# Mutating an antibody Fv against a DNA repair methyltransferase

The target was methylated-DNA--[protein]-cysteine S-methyltransferase, which repairs alkylated DNA. Its binding site combined a helix rich in lysine and arginine with neighbouring loops.

Target sequence, possibly a single domain: MNLKGTKFQIKVWNYLKKIPKGEIRTYLQVAKAIGKPKAHRAVANAIGKNPYAPKIPCHRVIRSDGGLGGYSGRGGIKTKLRLLRSEKVNI

Starting Fv: VH: QVHLQQSGAELLRPGTSVKMSCKASGYTFNIYTYGWTKQRPGHGLEWIGDILLLLDEVNYNEKFKGKATLTADKSSSTAYMQFSSLTSEDSAIYYCARKETSLDSDRYKYYWGQGTSVTVSS VL: DIILTQDELSNPVTSGESVSISCRSSKSLVSSNGNNRLNWFLQRPGQSPQLLIYLASNRASGVSDRFSGSGSGTDFTLEISRVKAEDVGVYYCQQYLEFPLTFGGGTKLEIK

Predicted starting complex, target first:
Amino acid sequence: MNLKGTKFQIKVWNYLKKIPKGEIRTYLQVAKAIGKPKAHRAVANAIGKNPYAPKIPCHRVIRSDGGLGGYSGRGGIKTKLRLLRSEKVNI
Amino acid sequence: QVHLQQSGAELLRPGTSVKMSCKASGYTFNIYTYGWTKQRPGHGLEWIGDILLLLDEVNYNEKFKGKATLTADKSSSTAYMQFSSLTSEDSAIYYCARKETSLDSDRYKYYWGQGTSVTVSS
Amino acid sequence: DIILTQDELSNPVTSGESVSISCRSSKSLVSSNGNNRLNWFLQRPGQSPQLLIYLASNRASGVSDRFSGSGSGTDFTLEISRVKAEDVGVYYCQQYLEFPLTFGGGTKLEIK
């Protein structure tokens, strides 16, 4: 799959592909995992611009306070919640 | 202000059914989870199940599956729980609660109704 | 099912003192993102429960900063500083990692 985006976006999206089904991460954890621990806002923006949802599983990233955050895929936040529940994540 | 108003106390005979209500006011009803909890003296709090209205999903504690039925009426902003085949062990206070998934909020919120007392006479 | 165990407080607490309430879980409550899926509730006499703490350590909106949650995995603590008469009641922990949701047996706080 050839990803099209900035170097930063592609780095974020490649990490998202590694998040297993049934698992979740925080935006801060994604930032830390790509070596940019102070860039969590930029990471959130890159996740929000993911054009490959749900194949690149941006729905598996939530806020550190337990909030769902946004979802850029078709169906918005409702689809994010449905995907997480189908993966047996209790939100 | 979020307010959950539960239906009044019930005195019932064994073997009958009861349907309790939980009316929500002051906001959008359809995007939240409404849970039900049983409290008997000496037994603490016991989760019965919840209904997630955004997905039309109902989850039951296996102990209450077949006993409890959770429904909602979106037009009246009311969640319902029906208990069947009542016994004296069903005598308890039943609470409804709204769990806010932080869809558009920075803080997790959890609001409880005032409780419905159910007494099943032997 | 995940079992939550809460110890009893051995004695009533003197107003103005601090108290610790424990909750132990039969299974780790850490979700895949590192969050501990544990709530604390207070039920004052004659009232419905009130959320105090979520995700083990986050104070709910409107809750006094005298309440503090800590712990991880299987061992959790609710700390109450400068205990007041309004703090009297039963404290319940609740796990929401997996269904069925379960509560601890409760810890009664009394003031002498």

Antibody residues are marked HC (heavy chain) or LC (light chain) and numbered sequentially along each chain; unmarked residues belong to the target. All structures and binding changes came from a prediction model and its scoring of the interface, not from experiments. Each candidate was built on, and compared with, the best design so far, called the template.

## HC L54F, HC L55H and LC F99Y

This candidate was far inferior by the score. In the template, HC L54 lay against K78, and HC L55 against K78, L81, R82 and R85, while LC F99 only grazed the target. Leucine suits the hydrocarbon stems of basic residues, and rings may have fitted poorly, but the candidate could not be placed reliably.

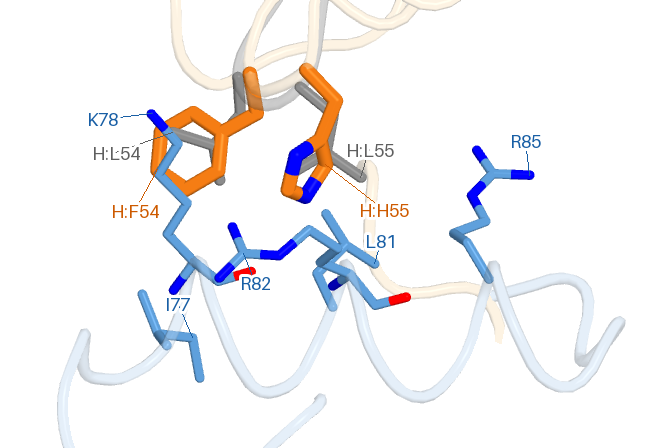
HC L54F and HC L55H overlaid on the template's pose near K78, L81 and R85, with old side chains gray, new ones orange and target residues blue. The close-ups each come from a single predicted structure, whose polar contacts are dashed; only those that persist from model to model count as bonds in the text.

## HC S102N, HC S105N and LC F99V

These mutations were predicted to weaken binding greatly. HC S102 had rested on G67, while HC S105 and LC F99 made marginal contacts. Asparagine may have crowded the target loop, though no dependable pose emerged to show it.

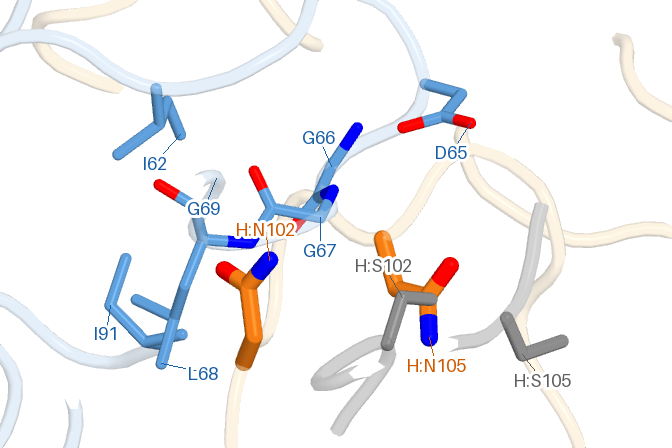
HC S102N and HC S105N on the template's pose, near D65 and G67.

## HC L54Y and LC N33Q

The pair proved far inferior by the score. HC L54 had touched K78, and LC N33 had nestled against I24, R25 and T26, its backbone hydrogen-bonding to Q29. Both replacements were larger, but with the binding mode uncertain, neither could be singled out.

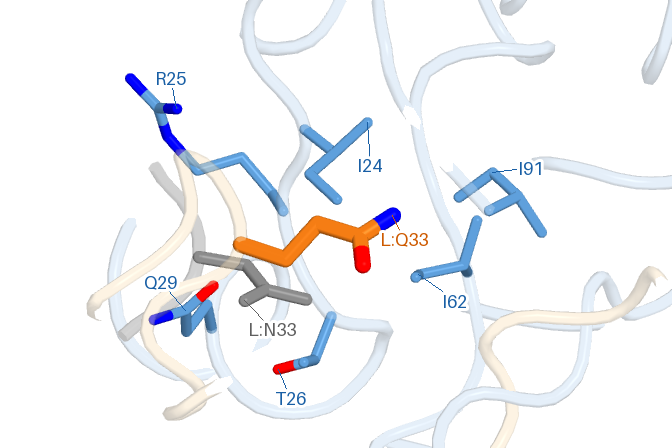
LC N33Q on the template's pose, beside I24, R25, T26 and Q29.

## HC L55G and LC L55S

Replacing both leucines was predicted to weaken binding sharply. HC L55 had covered the helix around L81, and LC L55 had leaned on D65. Glycine and serine offer much less nonpolar surface, which may explain why no convincing complex was found.

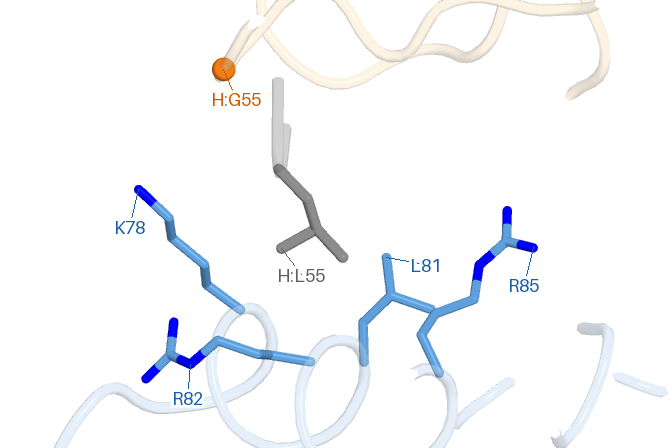
HC L55G on the template's pose, facing K78, L81, R82 and R85.

## HC T101N and LC S32G

By the score, this candidate was greatly inferior. HC T101 had only brushed I91, whereas LC S32 had contacted E23 and hydrogen-bonded to the I24 backbone. The new pose was unreliable, but losing the serine hydroxyl plausibly contributed.

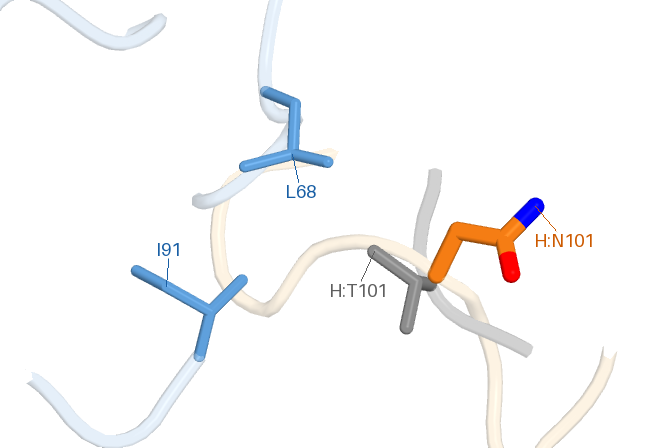
HC T101N on the template's pose, near L68 and I91.

## LC S32D, LC N33M and LC Y54G

Together these were predicted to weaken binding severely. LC S32 and LC N33 had held the loop around I24, while the framework residue LC Y54 scarcely reached D65. An aspartate beside E23 could have been repelled, although no trustworthy pose was available to check.

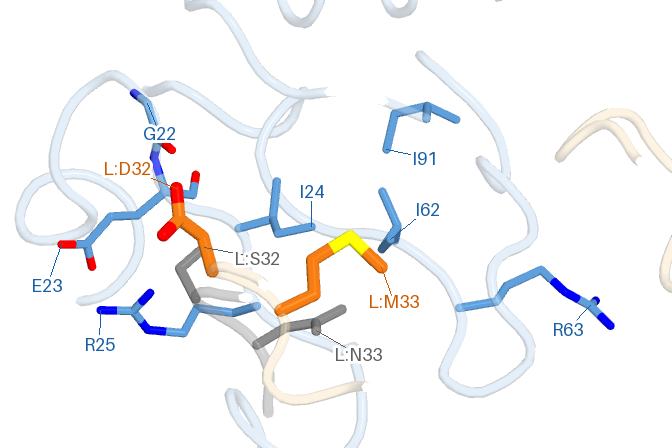
LC S32D and LC N33M on the template's pose, near E23, I24 and R25.

## HC S102F and LC N35T

This candidate was about level with the template by the score and was not kept. HC F102 exchanged the serine's contact with G67 for packing against L68 and L81, and LC T35 skimmed S64 as the asparagine had. A large ring could evidently fit, but the new hydrophobic contacts brought no net gain.

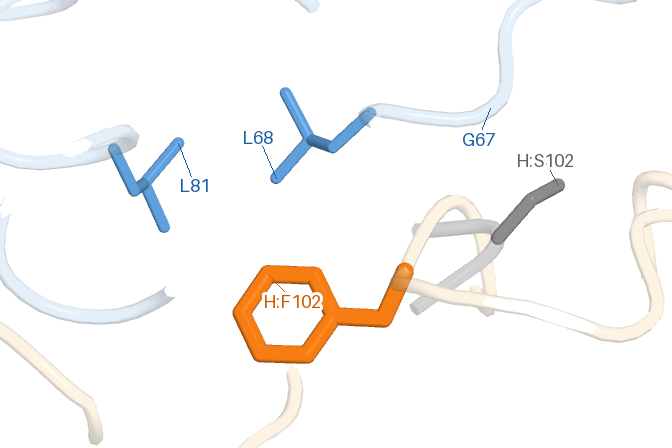
HC S102F with G67, L68 and L81.

## HC T101P and LC V30L

Predicted binding weakened greatly with this pair. HC T101 had hardly touched I91 and LC V30 had no stable target contact, so the contacts did not explain the loss of a reliable pose. Proline restricts the backbone and may have distorted CDR-H3.

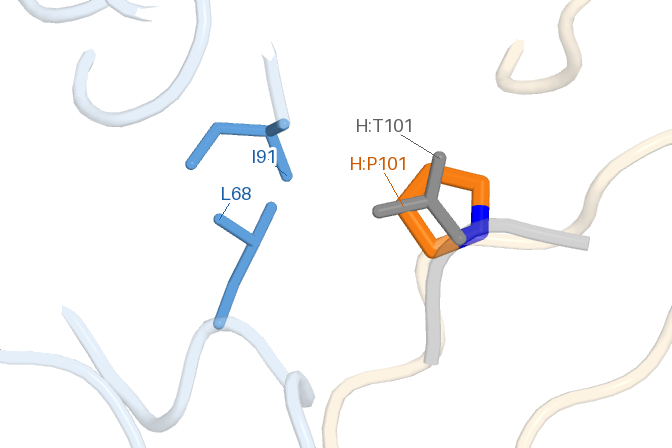
HC T101P with L68 and I91.

## HC L55N, HC T101S and LC N33Y

The combination was far inferior by the score. It made the helix-packing HC L55 polar, trimmed HC T101 near I91, and put a bulky ring where LC N33 had met I24, R25 and T26. The model settled on no clear arrangement, leaving the cause open.

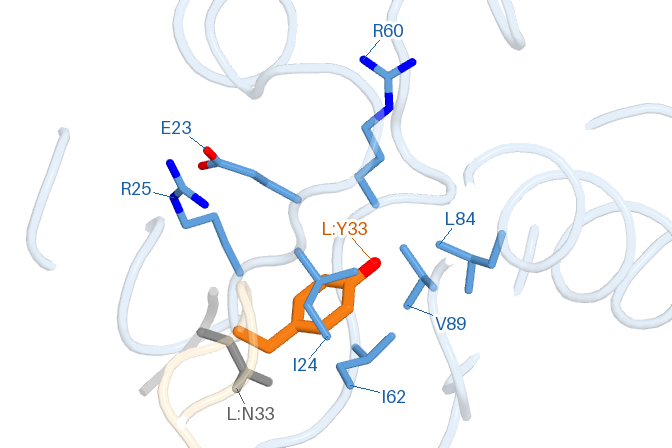
LC N33Y on the template's pose, near E23, I24 and R25.

## HC L54T and LC L101N

These mutations were predicted to weaken binding. Yet HC T54 kept the K78 contact and added L81, and LC N101 turned a glancing contact with N90 into a hydrogen bond. Elsewhere, HC L52 reached R85 and LC N35 bonded to the S64 backbone. The contacts did not account for the decline, and the starting design remained the template.

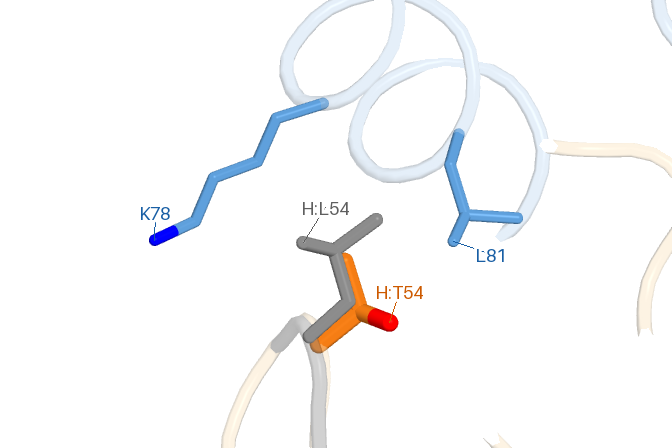
HC L54T with K78 and L81.

## HC T101Y and LC N33D

This candidate was superior by the score and became the template. Where HC T101 had merely brushed I91, tyrosine packed against L68, L81 and I91, suggesting that its ring filled a hydrophobic patch. LC D33, similar in size to asparagine, kept the contacts with I24, R25 and Q29, lost T26, and added a hydrogen bond between its backbone and that of I24.

HC E57 also packed against R85, LC Y96 met I91, and LC N35 bonded to the S64 backbone. Either mutation, or both, could have produced the gain.

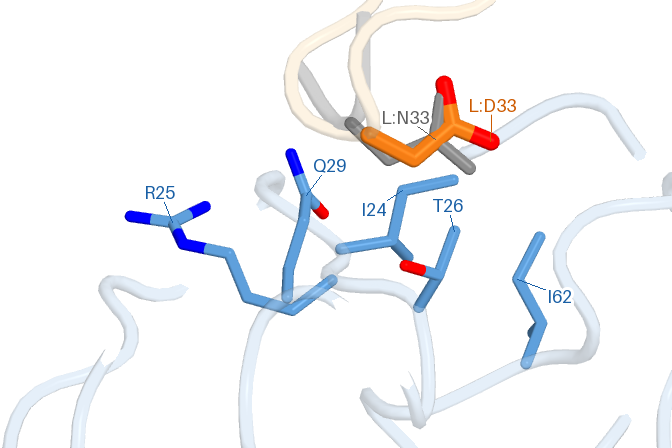
LC N33D with I24, R25, T26 and Q29.

## HC Y101P and LC D33N

The two changes were predicted to weaken binding drastically. They removed the ring lying on L68, L81 and I91 and restored asparagine beside I24, leaving no credible pose. Because the starting design had accommodated LC N33, proline was the likelier cause.

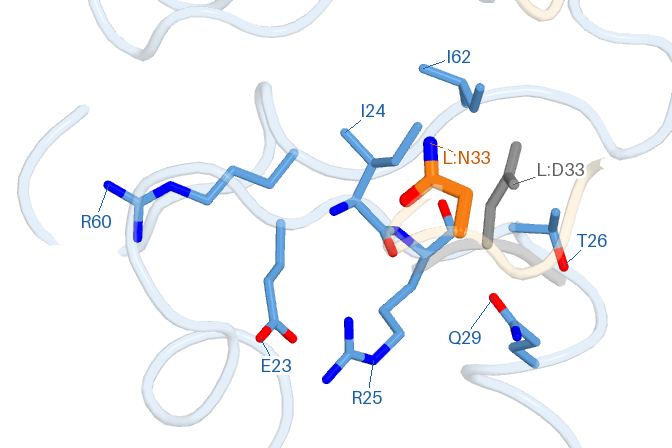
LC D33N on the template's pose, near I24, R25 and Q29.

## HC T33E, HC D106A and LC E98T

This trio was predicted to strengthen binding and was carried forward. HC E33 formed a salt bridge with R85, where threonine had made no lasting contact. HC A106 still packed against D65 but no longer placed a negative charge beside it. LC T98 gave up a faint contact with N90.

R85 also gained a salt bridge with HC D50 while losing its bridge and packing with HC E57. HC I31 met K78, the LC Y96 backbone bonded to N90, and HC L55 left L81. Better charge matching probably helped, though no mutation was tested alone.

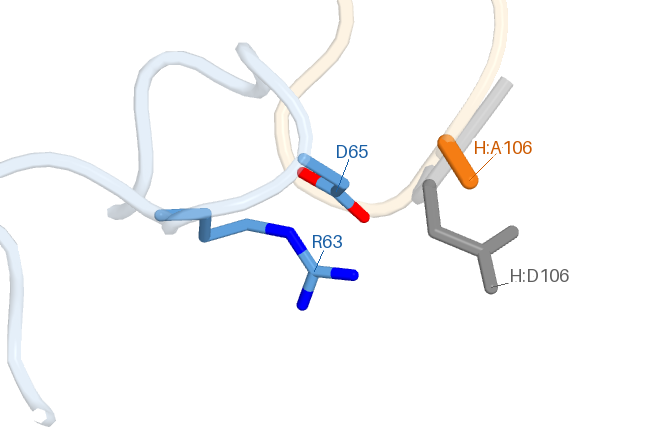
HC D106A with R63 and D65.

## HC L103E and HC R107Y

Against the new template, this candidate was far inferior by the score. HC L103 had made a hydrophobic contact with I77, while HC R107 had no consistent target partner. Burying a glutamate against isoleucine would be costly, but the complex was too uncertain to confirm that explanation.

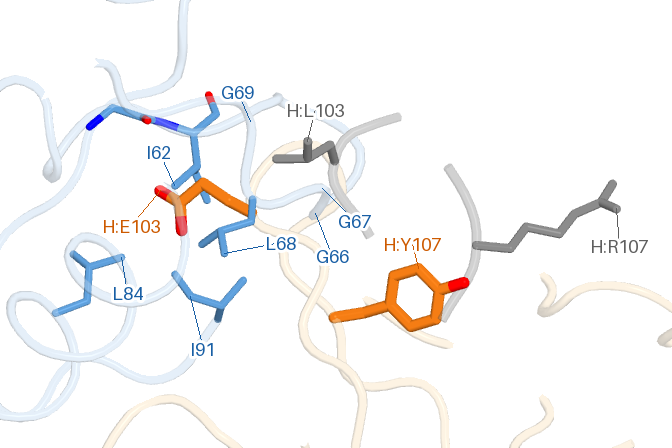
HC L103E and HC R107Y on the template's pose, near G67, L68 and G69.

## HC D50A and HC E57D

The pair was superior by the score and entered the template. HC A50 surrendered a salt bridge with R85, while HC D57 formed one where the longer glutamate had only skirted the helix. HC L52 gained packing on R85, and HC L55 on K78 and L81, whereas HC L54 lost K78 and LC F99 lost K88. The placement of the acids around R85 may have mattered more than their number.

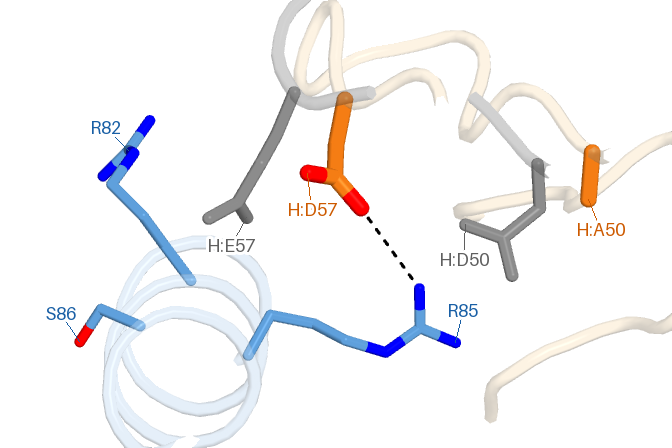
HC D50A and HC E57D with R82, R85 and S86.

## LC Y54R and LC L97I

Predicted binding was essentially unchanged by these mutations, so the template stayed. LC R54 replaced a slight touch on D65 with a hydrogen bond to its backbone, while HC L52 lost its packing on R85. LC I97 preserved the bond to N90, which used the antibody's backbone and so needed no particular side chain.

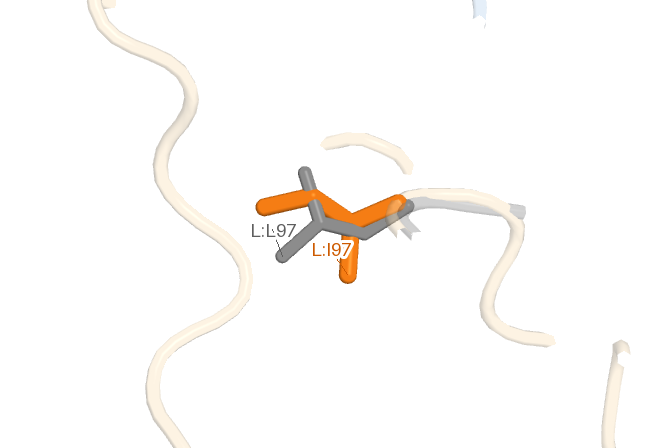
LC L97I, with no target residue near enough to be drawn.

## LC S32I and LC D33F

These substitutions were predicted to weaken binding greatly. Two small polar residues that had fitted against E23, I24 and R25 became bulky and hydrophobic, and the serine hydroxyl was lost. No reliable pose remained, perhaps because the loop no longer fitted.

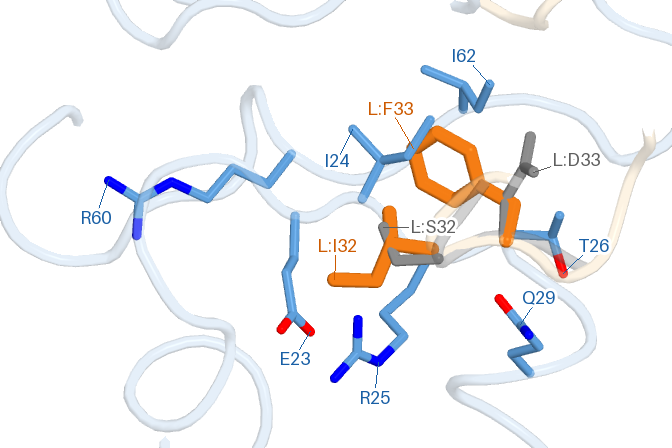
LC S32I and LC D33F on the template's pose, near E23, I24 and R25.

## The final design

The best design carried HC T33E, HC D50A, HC E57D, HC T101Y, HC D106A, LC N33D and LC E98T. It was far superior to the start by the score, and its interface was predicted with confidence.

Final Fv: VH: QVHLQQSGAELLRPGTSVKMSCKASGYTFNIYEYGWTKQRPGHGLEWIGAILLLLDDVNYNEKFKGKATLTADKSSSTAYMQFSSLTSEDSAIYYCARKEYSLDSARYKYYWGQGTSVTVSS VL: DIILTQDELSNPVTSGESVSISCRSSKSLVSSDGNNRLNWFLQRPGQSPQLLIYLASNRASGVSDRFSGSGSGTDFTLEISRVKAEDVGVYYCQQYLTFPLTFGGGTKLEIK

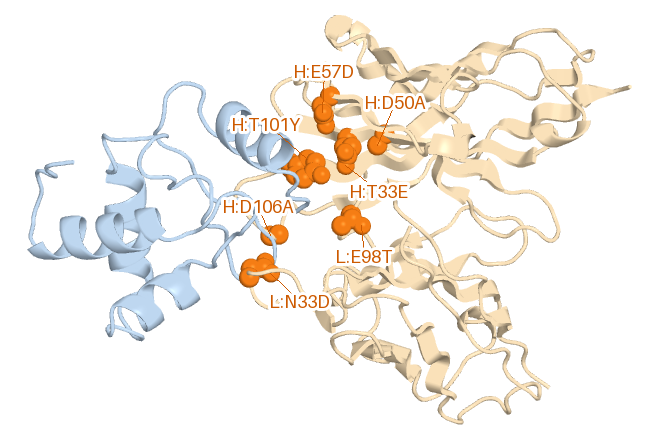
The final complex, with the target pale blue, the antibody pale orange and mutated side chains as orange spheres.

## What this target wanted from a binder

On the helix, the predictions favored acids at HC 33 and HC 57 to pair with R85, together with nonpolar side chains at HC 31, HC 52, HC 55 and HC 103 to cover I77, K78, L81 and R82. Tyrosine at HC 101 served both kinds of chemistry, packing on L81 and hydrogen-bonding to R85 in the final model.

On the loops, they favored small polar residues: serine at LC 32 and aspartate at LC 33 beside I24, with LC N35 and HC S105 bonding to S64 and D65. LC R37, HC K99 and the CDR-L3 backbone held N90 and I91 through hydrogen bonds, and neutral alanine at HC 106 avoided a like charge near D65.

The predictions disfavored candidates with larger residues at LC 33, proline at HC 101, or replacements of LC S32, HC L54, HC L55 or HC L103. Since mutations always came in groups, these preferences remained inferences, and extra contacts alone did not ensure stronger predicted binding.